Client: My target is L-threonylcarbamoyladenylate synthase from Fastidiosibacteraceae: MHKNDLEKLVFLLKAQKVLALPTESVYGLSTILESDAVAKIVALKKRSANKGFIVLSSNIEHLLRVIDQTHLTDNHLAKLQTHYNRATTWVAPVKPEFRWLTGPFESIAVRLTTHPLLSELTNMLDQAIVSTSANISNMPAATSAHEVYDYFGEKVDYIYPQADFVATKPSRLIDLLTGRILRE

The starting design is a 71-residue minibinder: SLFEKLLDIFPEYADDLEFILFALSLEREFEKSGDKDDSDFIKILKEYFKMFPGGFPEVAAAVRKVIRRSR

Here is the predicted structure of the unmutated complex.
């Protein structure tokens, strides 16, 4: 049981810090869903890095806060709540008040995670976190705390030491409205 | 489809979430325009990519201006 570790991570997230956390298959730079906090990640990755953000939570209600439900059916909502064998990220319509996160794009990537650490964090935090791959430029995403430190040094506020991944491949990306697979 | 063509033209970005969101957004914008021929659109897109390498939001903004002006 790592209760003291979880309490520390929740404290750092509430303080709008940038944490390097293990996600499904790679380390992600993660923070709370606040524009000032996310701006710190954007600054670390500059223009050349993969800046796609995923909103992660173990609780569907946290994800629905960012999703524009205007054109969603009950079937769409059921898909969002389904746990799949292959980790799945949905590309869904974003609410206008969260366009600061997606810029000119009208869609947002969301994942209902079952990752043990991320699930406990989002549950204790009682909100989603924002995450993007922990890399610079065209380099591969970090798969160890050492690689995170090599990329970012002390510019990241905390690096979770264990590479506790639950998958070998990135999540599948699916367009929620159409069911089209965007990335296997 | 335009989405699939964009992935074929820029295969180096096929796993990039920002690029995928960019390509999907452009496909939807093009479909709304009603134009069936995407060849001029693709030519313009390639020119903007030369000006803004890896700058997907900037390229998207520029291309949307062209779509809206043309029809």
């Amino acid at each position: 049981m790592h209760k003291n570790d979880l309490e520390k991570l929740v404290f750092l997230l509430k303080a709008q810090k940038v944490l390097a956390l293990p996600t499904e298959s790679v380390y992600g730079l993660s923070t709370i869903l606040e524009s000032d906090a996310v701006a710190k990640i954007v600054a670390l990755k500059k223009r050349s890095a993969n800046k796609g953000f995923i909103v992660l939570s173990s609780n569907i209600e946290h994800l629905l806060r960012v999703i524009d439900q205007t054109h969603l059916t009950d079937n769409h909502l059921a898909k969002l709540q389904t746990h799949y064998n292959r980790a799945t990220t949905w590309v869904a319509p974003v609410k206008p008040e969260f366009r600061w996160l997606t810029g000119p794009f009208e869609s947002i990537a969301v994942r209902l995670t079952t990752h043990p650490l991320l699930s406990e964090l989002t549950n204790m935090l009682d909100q989603a976190i924002v995450s993007t791959s922990a890399n610079i430029s065209n380099m591969p995403a970090a798969t160890s705390a050492h690689e995170v430190y090599d990329y970012f040094g002390e510019k990241v506020d905390y690096i979770y030491p264990q590479a506790d991944f639950v998958a070998t491949k990135p999540s599948r990306l699916i367009d929620l409205l159409t069911g089209r697979i965007l990335r296997e | 489809s335009l989405f699939e063509k964009l992935l074929d033209i820029f295969p180096e970005y096929a796993d990039d979430l920002e690029f995928i969101l960019f390509a999907l957004s452009l496909e939807r914008e093009f479909e709304k325009s009603g134009d069936k021929d995407d060849s001029d659109f693709i030519k313009i897109l390639k020119e903007y990519f030369k000006m803004f390498p890896g700058g997907f939001p900037e390229v998207a903004a520029a291309v949307r201006k062209v779509i809206r002006r043309s029809r």

Where does it sit?

Consultant: The structures and binding changes here all come from computer predictions, not measurements. The binder's helix 2 lays L17, I20, L21 and L24 across a largely hydrophobic patch that includes target I54, V91, F105, A109, L173 and L182. Alongside, binder E27 and R28 form salt bridges with target R180 and D175, respectively. Helix 1 contributes F3, and helix 4 meets the target loop at P104.

Client: What happens with A61→R?

Consultant: Binder A61, in helix 4, has no steady contact with the target. With arginine, predicted affinity rises, and this candidate becomes the parent, the design that further substitutions build on. R61 reaches target P104, while binder E18 loses touch with target F105. A larger side chain may suit this edge, though the new contact need not be the reason.

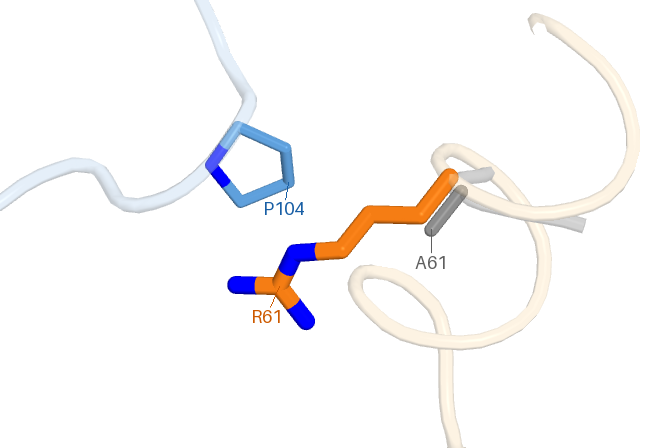
A61→R beside target P104, with the old side chain in gray, the new one in orange and the target in blue. Each close-up shows one of several predicted models, with close polar atoms joined by dashes; the text goes by what most predictions agree on, which may be fewer bonds.

Client: And F22→Y in helix 2?

Consultant: Binder F22 rests against target F105. Tyrosine is predicted to weaken binding, so the parent stays. The ring still meets F105, but binder S25 loses its hydrogen bond to target E106, and binder P57 leaves target P104 and F105. The added hydroxyl may be hard to accommodate, unsettling the fit along that loop.

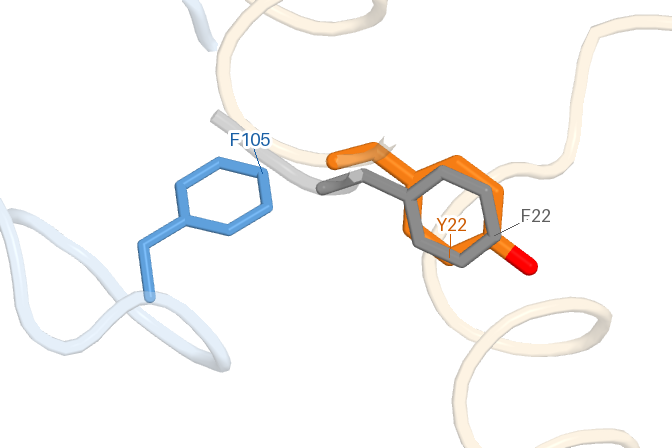
F22→Y next to target F105.

Client: What about the same exchange in helix 4, F56→Y?

Consultant: Binder F56 only grazes target F105. This candidate ranks lower and is dropped. Y56 remains just as peripheral, while binder P57 separates from target F105 and binder R61 from target P104. The effect looks indirect, perhaps because the more polar ring changes how helix 4 sits.

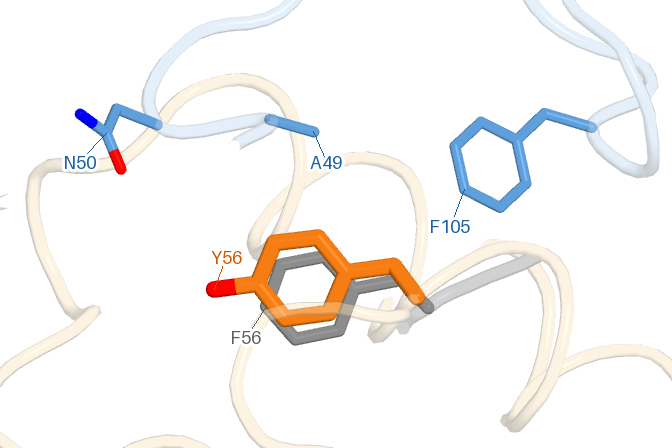
F56→Y with target A49, N50 and F105.

Client: How does S25→N fare?

Consultant: Binder S25, in helix 2, hydrogen-bonds to target E106. Predicted affinity is about unchanged, and serine stays. Asparagine gives up that bond and leans on target F105. Target E106 gains a salt bridge with binder K32 but also lies near the like charge of binder E29, so gains and losses may cancel.

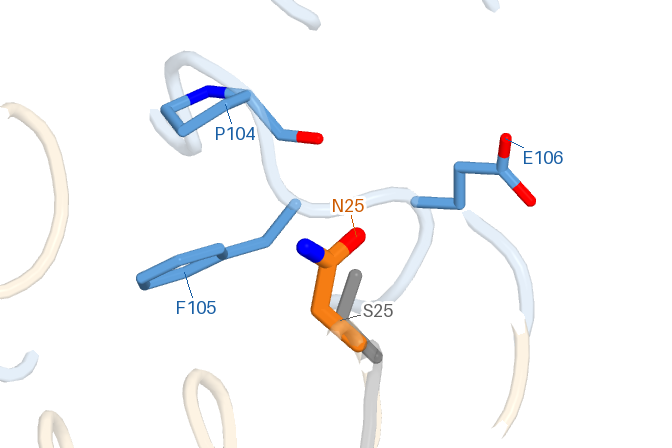
S25→N with target P104, F105 and E106.

Client: Back at position 61, what does R61→Y do?

Consultant: The parent's R61 lies against target P104. Tyrosine ranks about the same, so arginine is retained. Y61 makes no steady target contact, which suggests that touching P104 from here is dispensable. The contacts don't explain why both large residues do better than alanine.

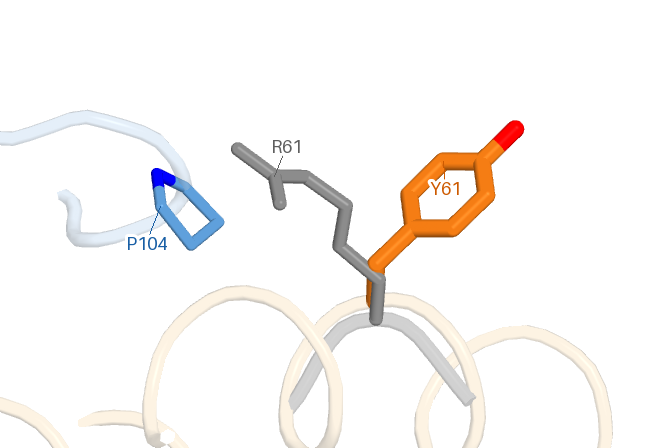
R61→Y near target P104.

Client: What about F3→D in helix 1?

Consultant: Binder F3 covers target R180 and L182. Predicted affinity falls sharply, and the parent keeps F3. Aspartate forms a salt bridge with R180 but abandons L182. Elsewhere, binder S25, P57 and R61 lose contacts along the target's P104 to E106 loop, and binder E29 approaches the like-charged E106. An exposed charge pair probably cannot repay the loss of a ring that shields nonpolar surface from water.

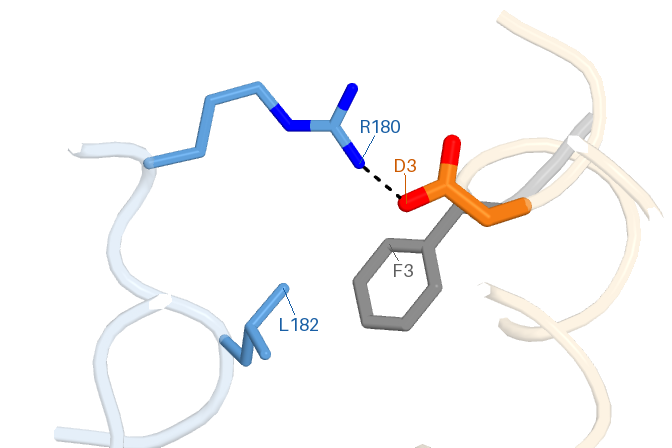
F3→D beside target R180 and L182.

Client: And L21→I?

Consultant: Binder L21 sits in helix 2, touching target V91, F105 and S107. Isoleucine is expected to enhance affinity, and it joins R61 in the new parent. I21 keeps V91 and F105 but lets go of S107. Binder L24 now meets target D175 and binder A60 meets target F105, although binder R64 stops packing against target P104. Isoleucine branches closer to the backbone, and that shape may let the neighboring surfaces settle together better.

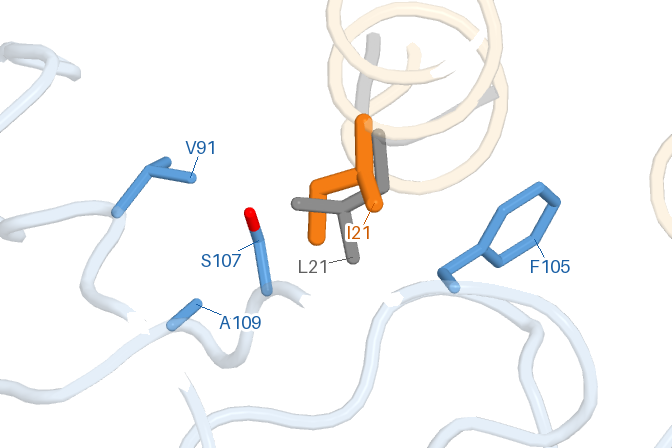
L21→I among target V91, F105, S107 and A109.

Client: Next door, what comes of I20→Q?

Consultant: Binder I20 nestles against target L173, L182 and R183. The candidate is expected to be a much weaker binder and is set aside. Glutamine still reaches L173 and R183 but misses L182. Packing also lapses between binder I21 and target F105, binder D15 and target R183, and binder P57 and target P104. A polar amide likely fits poorly beside these leucines, and gains elsewhere, including a salt bridge from binder K32 to target E106, do not compensate.

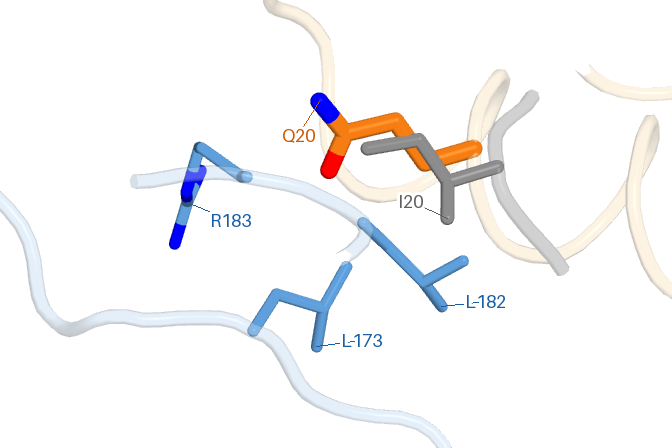
I20→Q with target L173, L182 and R183.

Client: What does A60→F do in helix 4?

Consultant: In the parent, A60 touches target F105. Phenylalanine is predicted to strengthen binding, so the parent now carries I21, F60 and R61. The ring spans both P104 and F105 of the target. Binder R64 loses its hydrogen bond to the P104 backbone, but also moves away from the like charge of target R99. Aromatic rings pack well against proline and phenylalanine, so broader nonpolar contact is a plausible cause.

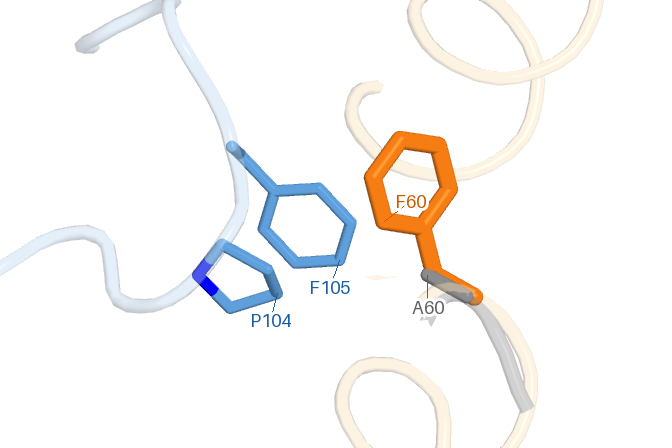
A60→F beside target P104 and F105.

Client: And P57→A, a turn away?

Consultant: Binder P57 also contacts target P104 and F105. The ranking hardly moves, and proline stays. Alanine holds only P104, while binder R64 regains its hydrogen bond to that residue's backbone. With binder F60 covering target F105, the proline's share may matter little.

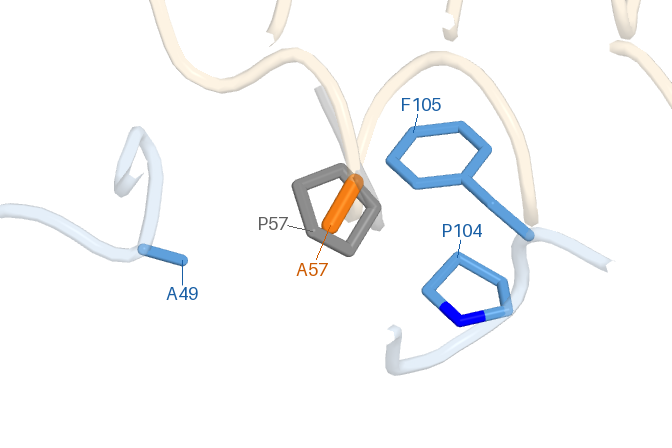
P57→A with target A49, P104 and F105.

Client: How about D16→E?

Consultant: Binder D16, in the loop before helix 2, rests on target N50. Predicted affinity holds roughly level, leaving the parent as it is. Glutamate only brushes target N50 and N138, and binder R64 hydrogen-bonds to the backbone of target P104. Close packing on N50 seems unnecessary, at least when the charge is preserved.

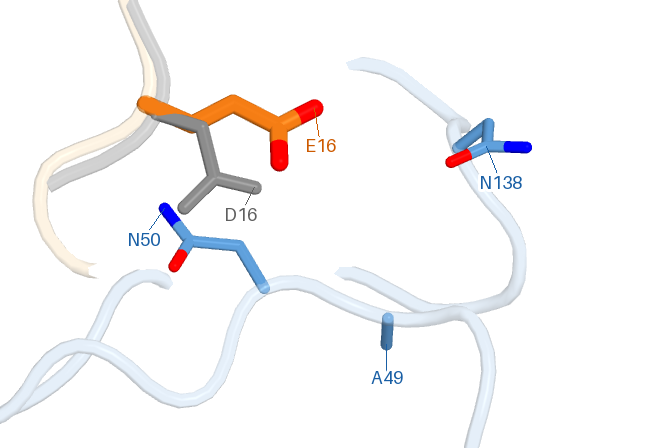
D16→E near target A49, N50 and N138.

Client: What about S1→D at the binder's N terminus?

Consultant: S1 makes only glancing contact with target R180. Aspartate is expected to leave affinity much as it is, and is not adopted. It too barely reaches R180. A chain end is often mobile and surrounded by water, which may be why the opposite charge adds nothing evident.

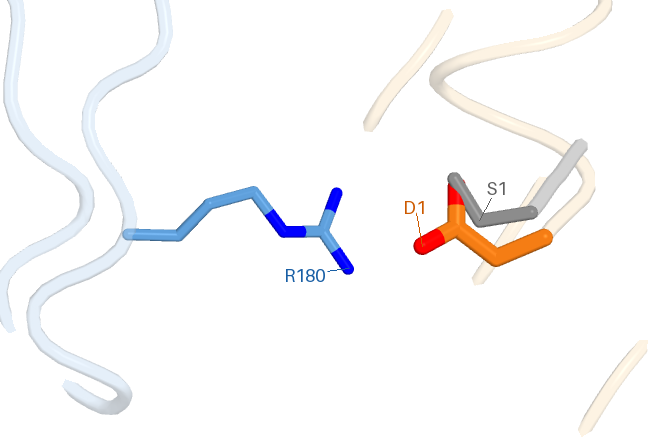
S1→D near target R180.

Client: Returning to the loop, what happens with D16→L?

Consultant: The parent still has D16 against target N50. Leucine is predicted to weaken binding greatly, so it is discarded. This candidate has no reliably placed complex, so there are no new contacts to interpret. One possibility is that the loop needs a polar residue here to hold its shape as it enters helix 2.

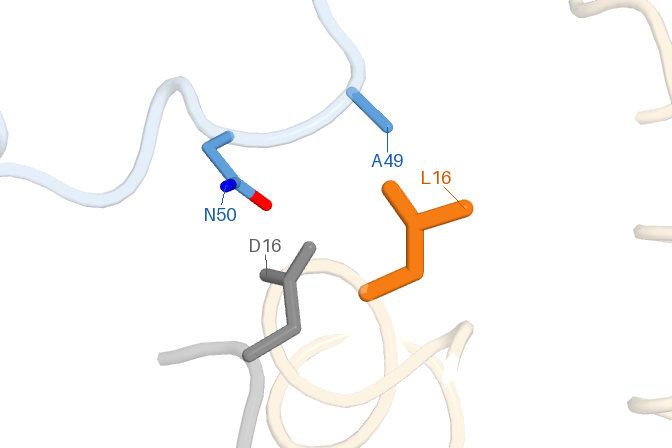
D16→L, laid onto the parent's pose, with target A49 and N50.

Client: And F22→L?

Consultant: Binder F22 sets its ring against target F105. Leucine ranks about level with the parent, which keeps phenylalanine. L22 maintains the F105 contact, while binder R64 bonds to the backbone of target P104 and nears the positive target R99. Taken with the tyrosine result, this suggests that a fully nonpolar side chain matters more here than an aromatic one.

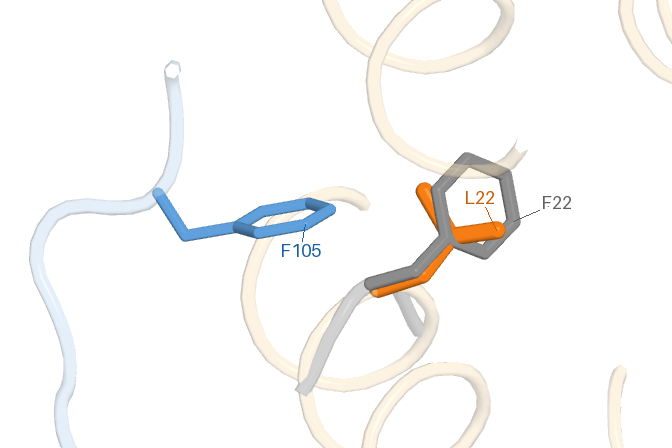
F22→L next to target F105.

Client: What does D16→T give?

Consultant: Again the binder's aspartate starts beside target N50. Predicted affinity shows little change, and D16 remains. Threonine keeps the N50 contact without a charge. Since glutamate and threonine are tolerated and leucine is not, polarity looks more important than negative charge.

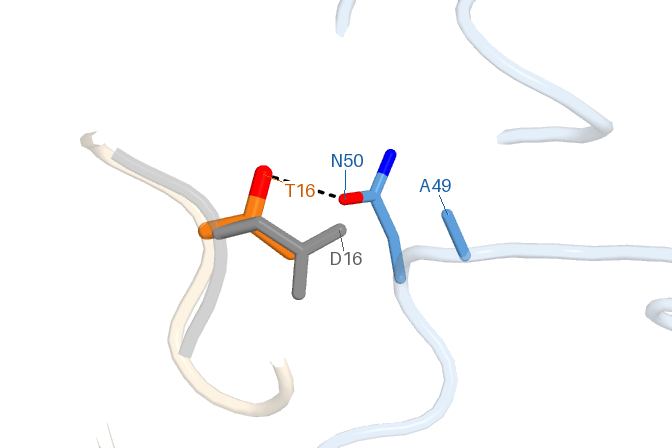
D16→T with target A49 and N50.

Client: How does E18→Y turn out?

Consultant: Binder E18, early in helix 2, lies along target K51. Tyrosine is expected to reduce affinity substantially and is not kept. It contacts target N50, G52 and F105 and hydrogen-bonds to the backbone of target L101, but the binder shifts. Binder D15 loses both its backbone hydrogen bond and its packing with target R183, and binder S25 comes off target F105. The bulky ring seems to win local contacts by displacing the wider interface.

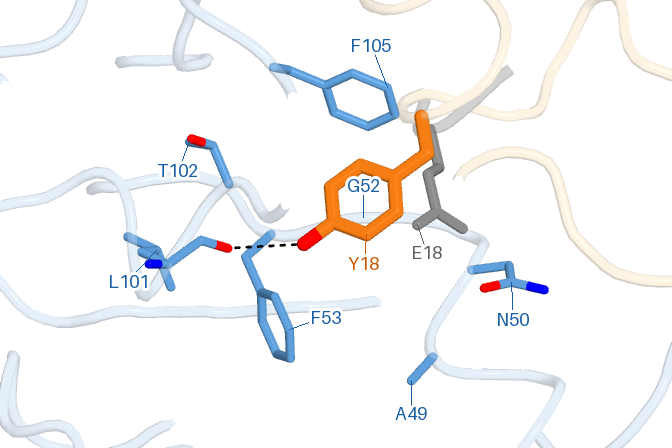
E18→Y among target N50, G52, L101 and F105.

Client: And E18→V?

Consultant: This replaces the same glutamate beside target K51. The candidate is expected to bind about as well as the parent, which stands. Valine touches target K51 and also N50. The negative charge therefore appears optional, and tyrosine's trouble is more likely its size.

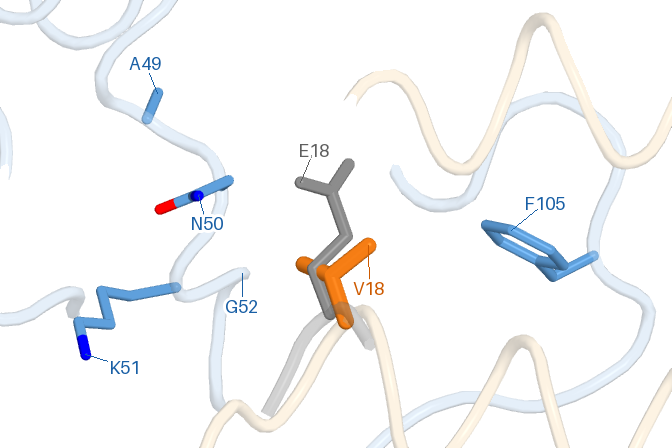
E18→V with target N50, K51, G52 and F105.

Client: Which design comes out best overall?

Consultant: The one combining L21→I, A60→F and A61→R. It ranks far higher than the start, and its interface is predicted with confidence. Its sequence is: SLFEKLLDIFPEYADDLEFIIFALSLEREFEKSGDKDDSDFIKILKEYFKMFPGGFPEVFRAVRKVIRRSR

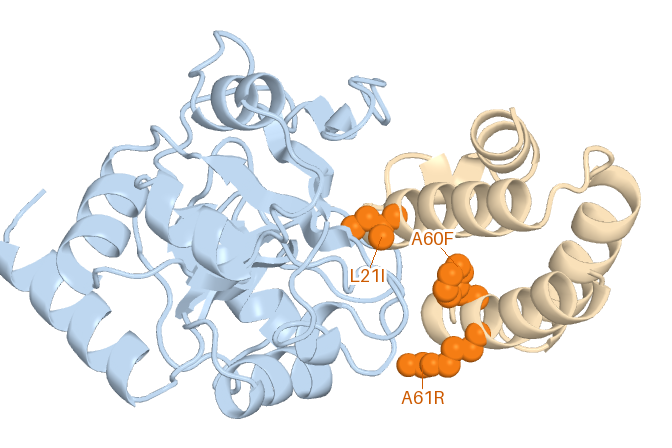
The whole final complex, with the target in pale blue, the binder in pale orange and the substituted side chains I21, F60 and R61 as orange spheres.

Client: So what does this target want from a binder?

Consultant: The predictions favor a hydrophobic face on helix 2, with L17, I20, I21 and L24 over the target's V91, L173 and L182 region, and binder F3 covering target R180 and L182. Isoleucine is preferred to leucine at binder position 21. The target's P104 and F105 favor nonpolar cover, from phenylalanine at binder position 60 and phenylalanine or leucine at 22. At 61, arginine and tyrosine do similarly well.

Around that core, binder D15, E27 and R28 make polar contacts with target R183, R180 and D175, although these binder residues, like L17 and L24, are untested by substitution. Binder positions 1, 25 and 57 tolerate the changes tried, while 16 appears to want a polar side chain and 18 one of modest bulk.

The predictions argue against polar replacements at binder positions 3 and 20, leucine at 16, and tyrosine at 18, 22 or 56. They favor preserving the nonpolar packing and the overall pose over adding a salt bridge or hydrogen bond at their expense.